Researcher: The target is thiamine-phosphate synthase, with this sequence: MSAFSLDPFYLIVDSADWLPRLLPCGVRLVQLRVKDREEAALRAEIARARDLCAAHGAQLVVNDYWQLAIDLSCDFVHLGQGDLDTADIAAIRAHGIRLGVSTHDAAELERALALAPDYVALGPIYPTLLKQMAFTPQGLEKIGVWKRRIGAIPLVAIGGLTPERARAALAAGADSACVVTDILRASEPEARAREWVEATDEKRLRTPRRSATPL

The starting minibinder is: RSPEGQIAEIAFDVEEYGSPESFLRAKRRARARVDRVLEEWAGDPEVVAILEEFREYLERYIEREERKQ

The two are predicted to dock like this:
């Protein structure tokens, strides 16, 4: 089994429009997570994100849309547990596409591991904006539990992270810290992205950089 | 699937990033998913209590936004 490493700073965006702003700030790993778009617009959005990421030497991860990832020659997808019910994992692998999978409990972790994923995600690590729900976040302790089970497979920590909390998640054993709202809802998203780069810089220095491909 | 995992997925989907139009659509989707999980776990009072609070939050948001239209 070959070693695979993931950039320790993992951004999720809901639109390719973020990429011209945030890729220059040092984002090297980004998921495009688009909902509620018609197929033609969705295909165009993914193609644009693919080209922008390639131009900046960044890794794109396409959320959900594994058939479009195949059609558009993207090389990395992320699937949630519900997506696993219908996804053709063999087709994804036959096209050389890497796979990340969300997990929230031990049963979901075992399901994900049966697919030989390229990363596993665990969340929420910290409380999120919907604090009214009584369920406890996973906590830093679960990072160690997951990492012991998955071994060399990269672990992505997500949920309630800030730069300081990203440092804590990485110190607890996560291979990558994932962010959405701390950057996308920041008063100055570009400045916040640079803070995230700084917070993850030590681990990032050991992660190979992708070559840029001009648009 | 555990109720914790299902609730975590729904809660992630209602995080407010993007446009106001997307927030309303996300909360409508979440309400439908909460109703399905409520049906599945109707025999567990702790799960029901959590999901009813979540549904009340979603319904209040949706009602408020629909009045604006």
């Amino acid at each position: 089994m070959s070693a695979f490493s993931l950039d320790p700073f993992y951004l999720i965006v809901d639109s390719a429009d973020w990429l011209p702003r945030l890729l220059p700030c040092g984002v090297r790993l980004v998921q495009l997570r688009v909902k509620d778009r018609e197929e033609a617009a969705l295909r165009a959005e993914i193609a644009r994100a693919r080209d922008l990421c390639a131009a900046h030497g960044a890794q794109l991860v396409v959320n959900d849309y594994w058939q479009l990832a195949i059609d558009l020659s993207c090389d990395f997808v992320h699937l949630g547990q519900g997506d696993l019910d219908t996804a053709d994992i063999a087709a994804i692998r036959a096209h050389g596409i890497r796979l990340g999978v969300s997990t929230h409990d031990a049963a979901e972790l075992e399901r994900a591991l049966a697919l030989a994923p390229d990363y596993v995600a665990l969340g929420p690590i910290y409380p999120t904006l919907l604090k009214q729900m009584a369920f406890t976040p996973q906590g830093l302790e679960k990072i160690g539990v997951w990492k012991r089970r998955i071994g060399a497979i990269p672990l992505v920590a997500i949920g309630g992270l800030t730069p300081e909390r990203a440092r804590a998640a990485l110190a607890a054993g996560a291979d990558s810290a994932c962010v959405v709202t701390d950057i996308l809802r920041a008063s100055e998203p570009e400045a916040r992205a640079r803070e995230w780069v700084e917070a993850t810089d030590e681990k990032r220095l050991r992660t190979p950089r992708r070559s840029a491909t001009p648009l | 699937r555990s109720p914790e995992g299902q609730i975590a997925e729904i809660a992630f989907d209602v995080e407010e990033y993007g446009s106001p139009e997307s927030f309303l659509r996300a909360k409508r989707r979440a309400r439908a998913r909460v109703d399905r999980v409520l049906e599945e776990w109707a025999g567990d009072p702790e799960v029901v209590a959590i999901l009813e609070e979540f549904r009340e939050y979603l319904e209040r948001y949706i009602e408020r936004e629909e009045r604006k239209q």

Modeller: Every structure and binding outcome discussed here is computed rather than measured.

Researcher: What happens in the first step, with F12→V + E16→A + Y17→H + F23→V in the binder?

Modeller: Together they are predicted to impair binding severely. In the starting design, F12 on helix 1 rests against target R33, I158 and V180. In the following loop, E16's backbone hydrogen-bonds to target R185, while Y17 hydrogen-bonds to target R33 and lies against target D14, V180, T181, L184 and R185. F23 on helix 2 only grazes the target. The variant has no reliable placement, perhaps because smaller side chains underfill this patch. The starting design remains the current lead.

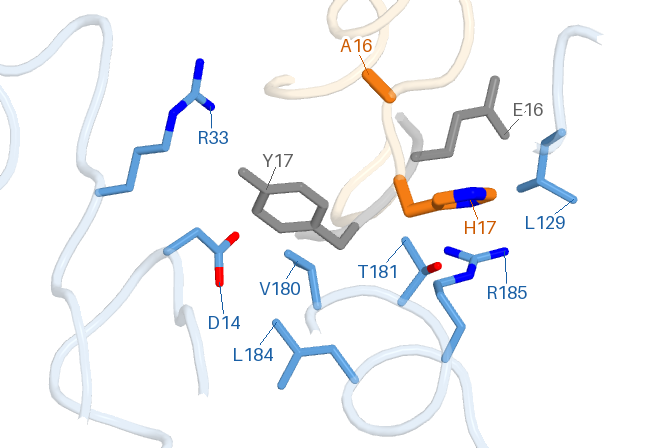
Binder mutations Y17→H and E16→A near target D14, R33 and R185, with old side chains gray, new ones orange and target residues blue. Dashes in these pictures mark polar contacts in a single prediction; the text goes by what most predictions agree on, which may be fewer bonds.

Researcher: And R1→H + F12→I + V47→L + Y57→D?

Modeller: This set is also predicted to impair binding greatly, and is dropped. Binder R1 lies against target Q81 and forms a salt bridge with target E108, which the shorter, mostly neutral histidine would struggle to keep. The binder also gives up the F12 ring and, on helix 3, Y57's contact with target L130. V47 has no lasting contact. With no dependable model of the complex, I can't separate these effects.

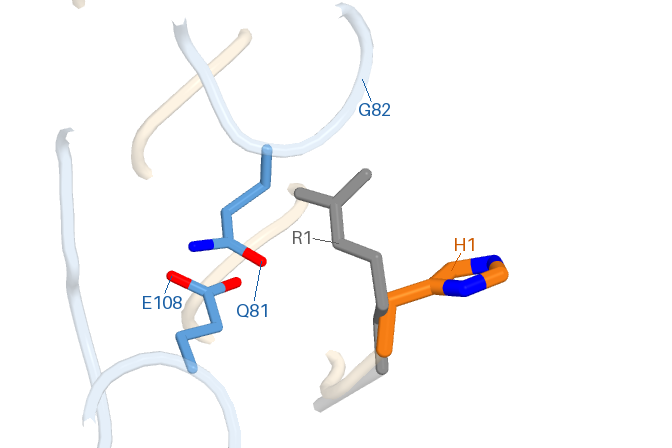
Binder R1→H beside target Q81 and E108.

Researcher: How does R1→K + P3→F + E4→K + A8→S fare?

Modeller: It is predicted to impair binding sharply, leaving the current lead in place. On helix 1, binder E4 touches target F135 and A8 touches target H104, while P3 has no regular partner. Lysine keeps the charge at position 1, but that is not enough in this combination, and the binder's position becomes uncertain. Reversing E4's charge or making position 8 polar could contribute.

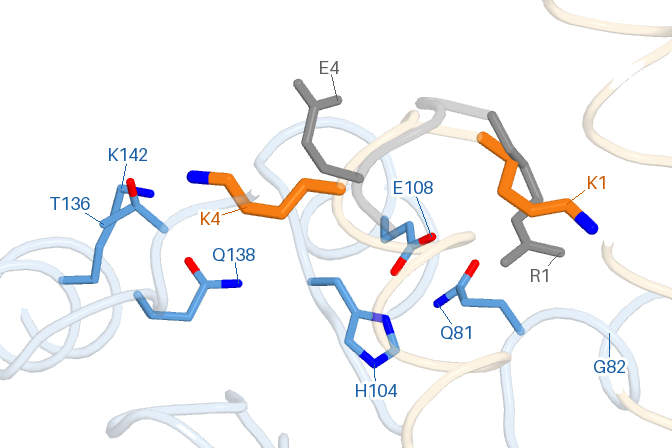
Binder R1→K and E4→K near target Q81, H104 and E108.

Researcher: What about E4→D + A8→M + F23→E?

Modeller: These are predicted to impair binding heavily and are not kept. No clear binding arrangement emerges. Aspartate shortens the side chain that meets target F135, and methionine may crowd target H104 where alanine fits. Glutamate at binder position 23 could also unsettle the fold by replacing a hydrophobic ring with a charge.

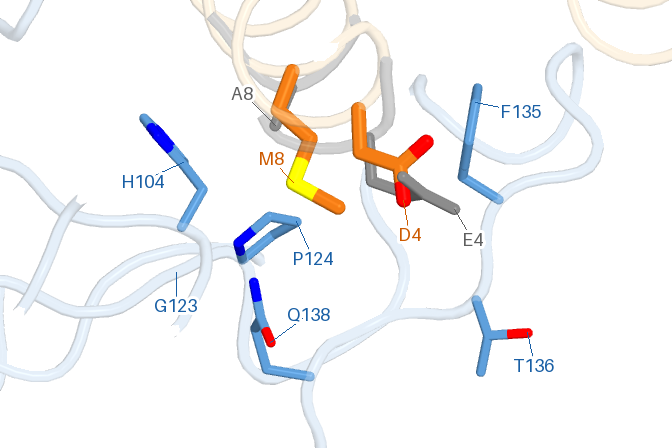
Binder A8→M and E4→D near target H104 and F135.

Researcher: What comes of E4→Y + E9→N + Y17→K?

Modeller: The combination is predicted to impair binding markedly, so the current lead stands. Binder E9, on helix 1, touches target H104 and hydrogen-bonds to the backbone of target Q81, though it sits near the like charge of target E108. Asparagine removes that repulsion but has less reach. Lysine at 17 puts a positive charge near target R33 and R185, and position 4 gains bulk beside target F135. Any of these might explain why the complex is no longer well defined.

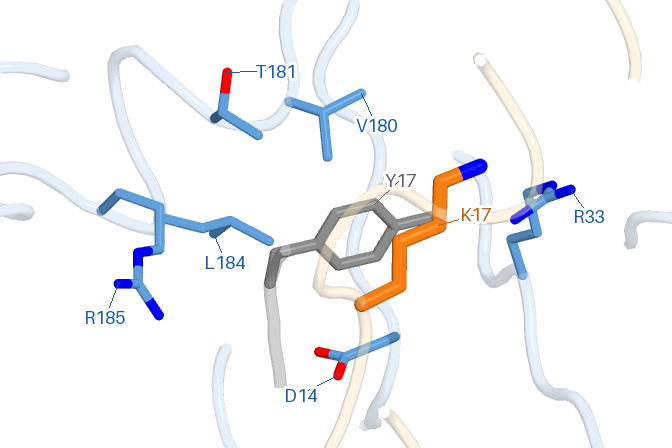
Binder Y17→K among target D14, R33, V180 and R185.

Researcher: Where does R1→M + A11→L + D13→L take the design?

Modeller: It is predicted to impair binding drastically and is set aside. On helix 1, binder D13 forms a salt bridge with target R33, and A11 just brushes target L130. Hydrophobic replacements can make neither the D13 bridge nor R1's bridge to target E108. That is a plausible cost, but without a trustworthy placement I can't judge how leucine fits at 11.

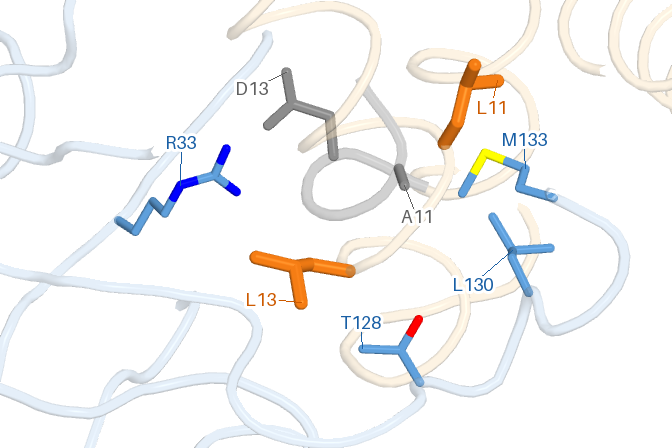
Binder A11→L and D13→L near target R33 and L130.

Researcher: And E9→I + E16→S + Y17→R?

Modeller: These are predicted to impair binding by a wide margin, and the current lead is unchanged. Isoleucine cannot make binder E9's side-chain hydrogen bond to target Q81. Removing E16's charge while adding arginine at 17 also makes the binder loop more positive beside target R33 and R185. Repulsion is only an inference, since the variant finds no convincing position.

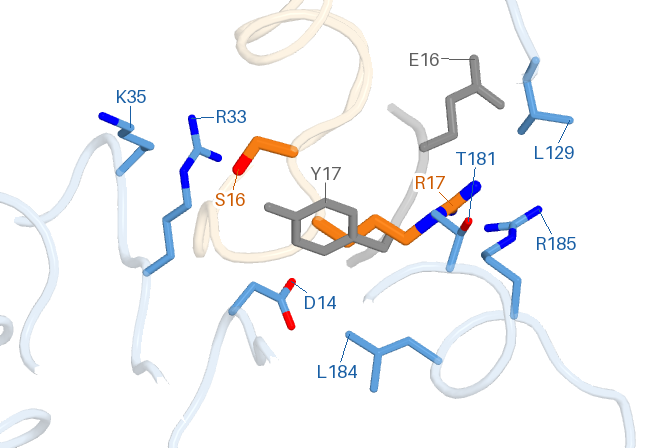
Binder Y17→R and E16→S near target D14, R33 and R185.

Researcher: What does I7→M + E15→N + I50→W + Y57→I do?

Modeller: It is predicted to impair binding strongly and is discarded. Binder I7 on helix 1 and I50 on helix 3 both meet target F135, with I50 also touching target A134. Binder E15 rests on target T181, and Y57 on target L130. Reshaping so much of this surface, especially with a bulky tryptophan, may spoil the fit, but the modelled complex is too uncertain to tell.

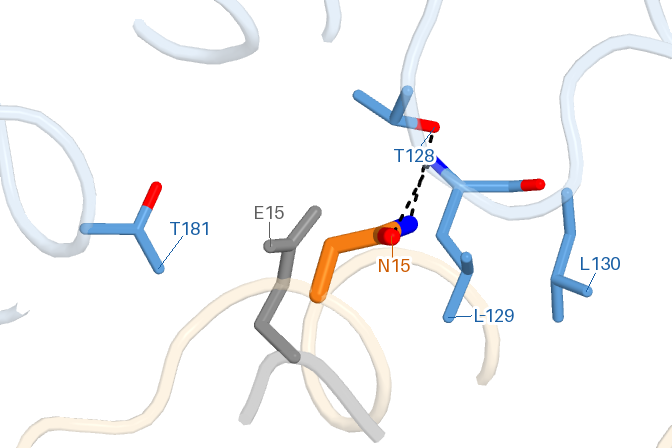
Binder E15→N near target T128, L129, L130 and T181.

Researcher: How about R1→T + E9→S + E16→Y + I50→Y?

Modeller: This is predicted to impair binding, though less drastically, and the current lead stays. Threonine gives up the salt bridge to target E108, and serine may not reach target Q81. Tyrosines add bulk near target R185 and F135. Again the binder has no secure placement, so the milder loss is unexplained.

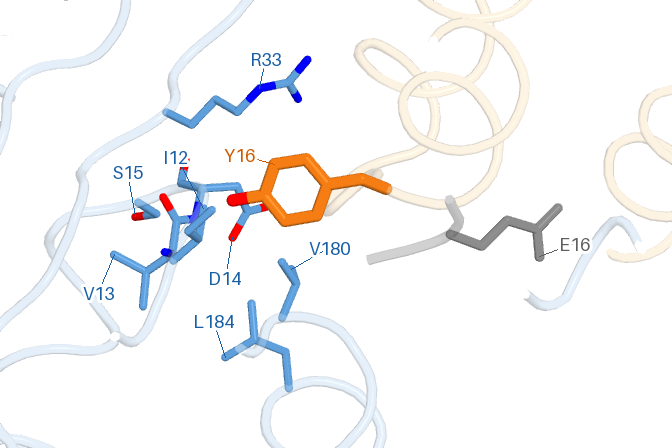
Binder E16→Y near target D14, R33, V180 and L184.

Researcher: What is the effect of G5→A + A11→V + R25→G + K27→A?

Modeller: They are predicted to improve binding, and this variant becomes the current lead. Binder G5 only skims the target, whereas A5 sits against target D105, and alanine generally favors a helix. V11 settles against target L129 and L130, making fuller hydrophobic contact than alanine. Binder E15 gains contact with target P127 and hydrogen bonds involving target T128 and T181.

There are losses too. On helix 2, G25 gives up the salt bridge to target D36, while position 27 stays off the interface. Binder E9 loses its bond to target Q81, and F12 leaves target R33 and V180. Better contact with the target's hydrophobic loop may outweigh these, though no single mutation can be credited.

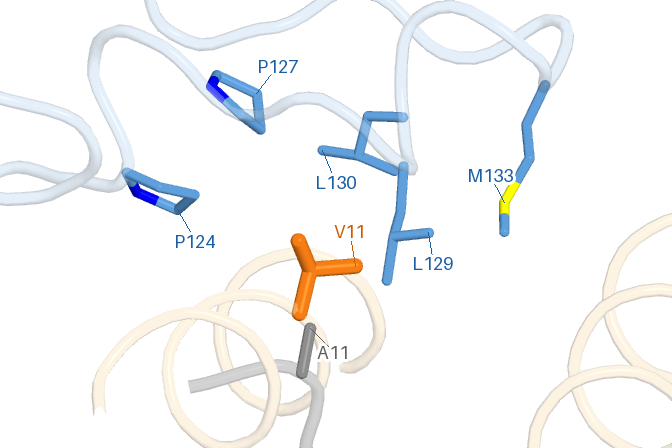
Binder A11→V beside target P127, L129 and L130.

Researcher: What follows from E9→R + D13→V + G18→E?

Modeller: They are predicted to impair binding substantially and are not carried forward. Arginine could complement target E108, but it alters the side chain lying on target H104, and valine removes the salt bridge to target R33. Binder G18 sits in the loop close to target D14, where glutamate might be crowded or repelled. No credible complex is available to distinguish these possibilities.

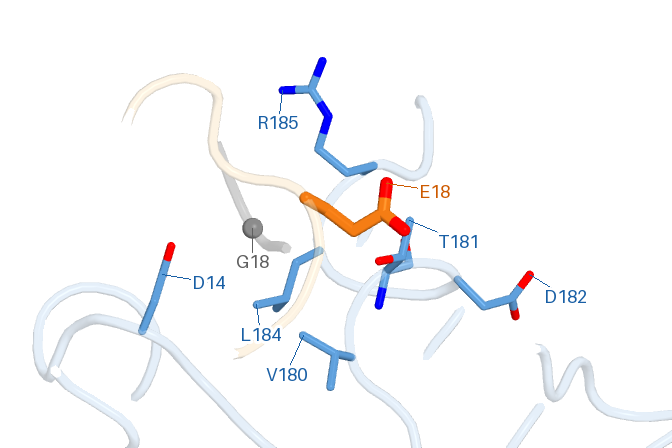
Binder G18→E near target D14, L184 and R185.

Researcher: And F12→Y + Y17→E?

Modeller: The pair is predicted to impair binding, so the current lead holds. Binder Y12 keeps the contact with target I158 and adds target P124 and G159. However, E17 loses tyrosine's contact with target R185 and its backbone hydrogen bond to target T181, and brings a negative charge near target D14. Binder E16 and E53 gain contacts, but hydrogen bonds from binder E15 to target T181 and binder S22 to target D14 disappear. Disruption around position 17 may be responsible, though the hydroxyl at 12 could also carry a cost.

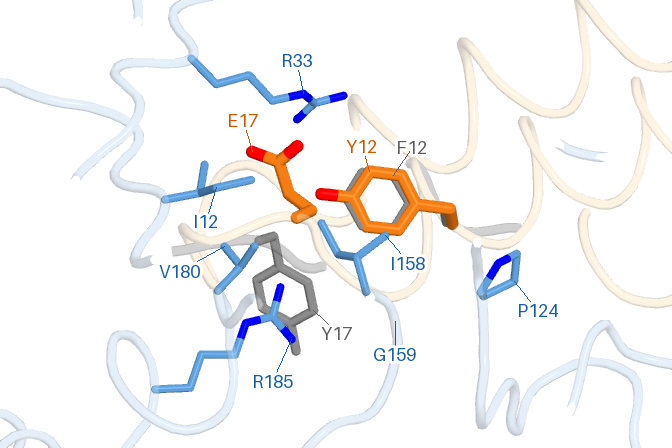
Binder F12→Y and Y17→E near target P124, I158, G159 and R185.

Researcher: What happens with D35→A + Y57→H + R64→E?

Modeller: This set is predicted to improve binding and gives the new current lead. Binder positions 35 on helix 2 and 64 on helix 3 have no consistent target contact before or after. Y57 rests on target L129, whereas H57 only grazes target Q132. Binder G18 gains a backbone hydrogen bond to target D14. These contacts explain little, and the benefit may come indirectly through helix stability or charge distribution.

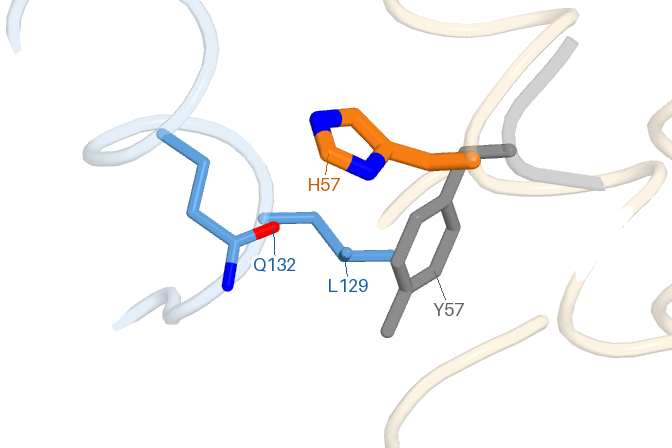
Binder Y57→H near target L129 and Q132.

Researcher: How does F12→Y + I50→L + F54→R turn out?

Modeller: It is predicted to impair binding severely and is left behind. In the current lead, binder I50 meets target M133 and F135, and F54, also on helix 3, meets target L129 and M133. Arginine would put a charge against that hydrophobic surface, a plausible reason why the binder cannot be placed reliably. Leucine's different shape and the tyrosine beside target I158 may also matter.

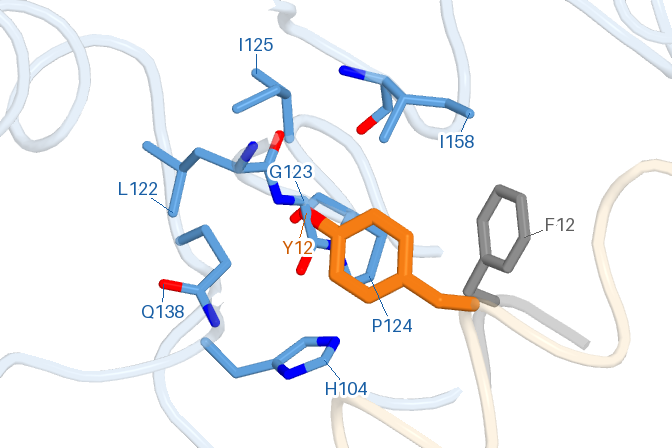
Binder F12→Y near target H104, P124 and I158.

Researcher: What about P3→Y + S22→V?

Modeller: The pair is predicted to improve binding greatly and becomes the current lead. Binder position 3 makes no persistent contact either way. On helix 2, V22 replaces serine's hydrogen bond to target D14 with nonpolar contact against the same residue. Binder V11 gains target P124 and P127, while binder P20 leaves target R185 and E9 approaches the like charge of target E108. Valine is no obvious partner for aspartate, so the gain may reflect a better seating of helix 1, with neither mutation isolated.

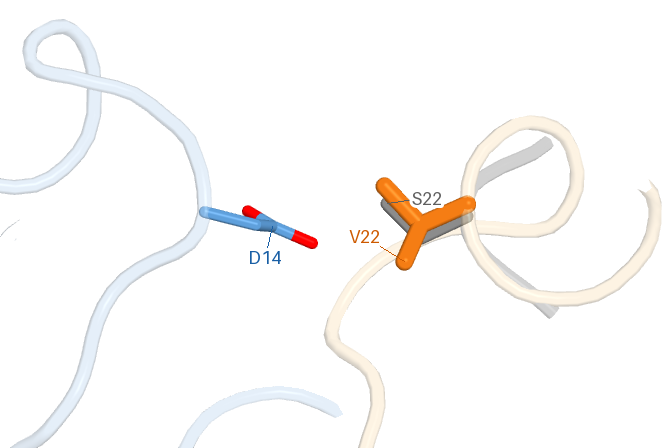
Binder S22→V beside target D14.

Researcher: Which design is best overall?

Modeller: The current lead, which is predicted to bind far better than the start and has a confidently modelled interface. It carries P3→Y + G5→A + A11→V + S22→V + R25→G + K27→A + D35→A + Y57→H + R64→E.

Its sequence is: RSYEAQIAEIVFDVEEYGSPEVFLGAARRARARVARVLEEWAGDPEVVAILEEFREHLERYIEEEERKQ

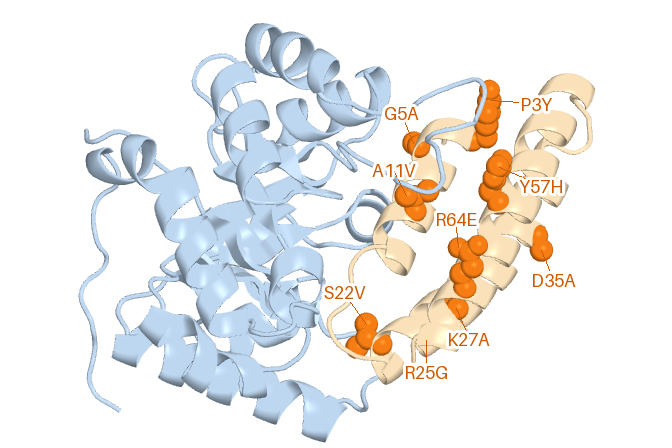
The final complex, with the target pale blue, the binder pale orange and side chains that differ from the start as orange spheres.

Researcher: What does this target want from a binder?

Modeller: The predictions favor hydrophobic cover for the target loop containing P124, P127, L129, L130, M133 and F135, supplied by binder I7, V11, I50, F54 and Y61. Small side chains at binder 5 and 8 fit against target H104. Binder F12 meets target I158, and Y17 meets target R185.

Around these, the predictions favor salt bridges from binder R1 to target E108, binder D13 to target R33, and binder R29 to target D36. Binder E15 and E16 hydrogen-bond to the target backbone at T128, L129, G160 and T181, while binder G18 and V22 meet target D14.

They argue against replacing the aromatics at binder 12 and 17, removing the charges at 1 and 13, or putting a charge at 54. Because mutations always come in groups, these are patterns across variants, and the contribution of each position remains uncertain.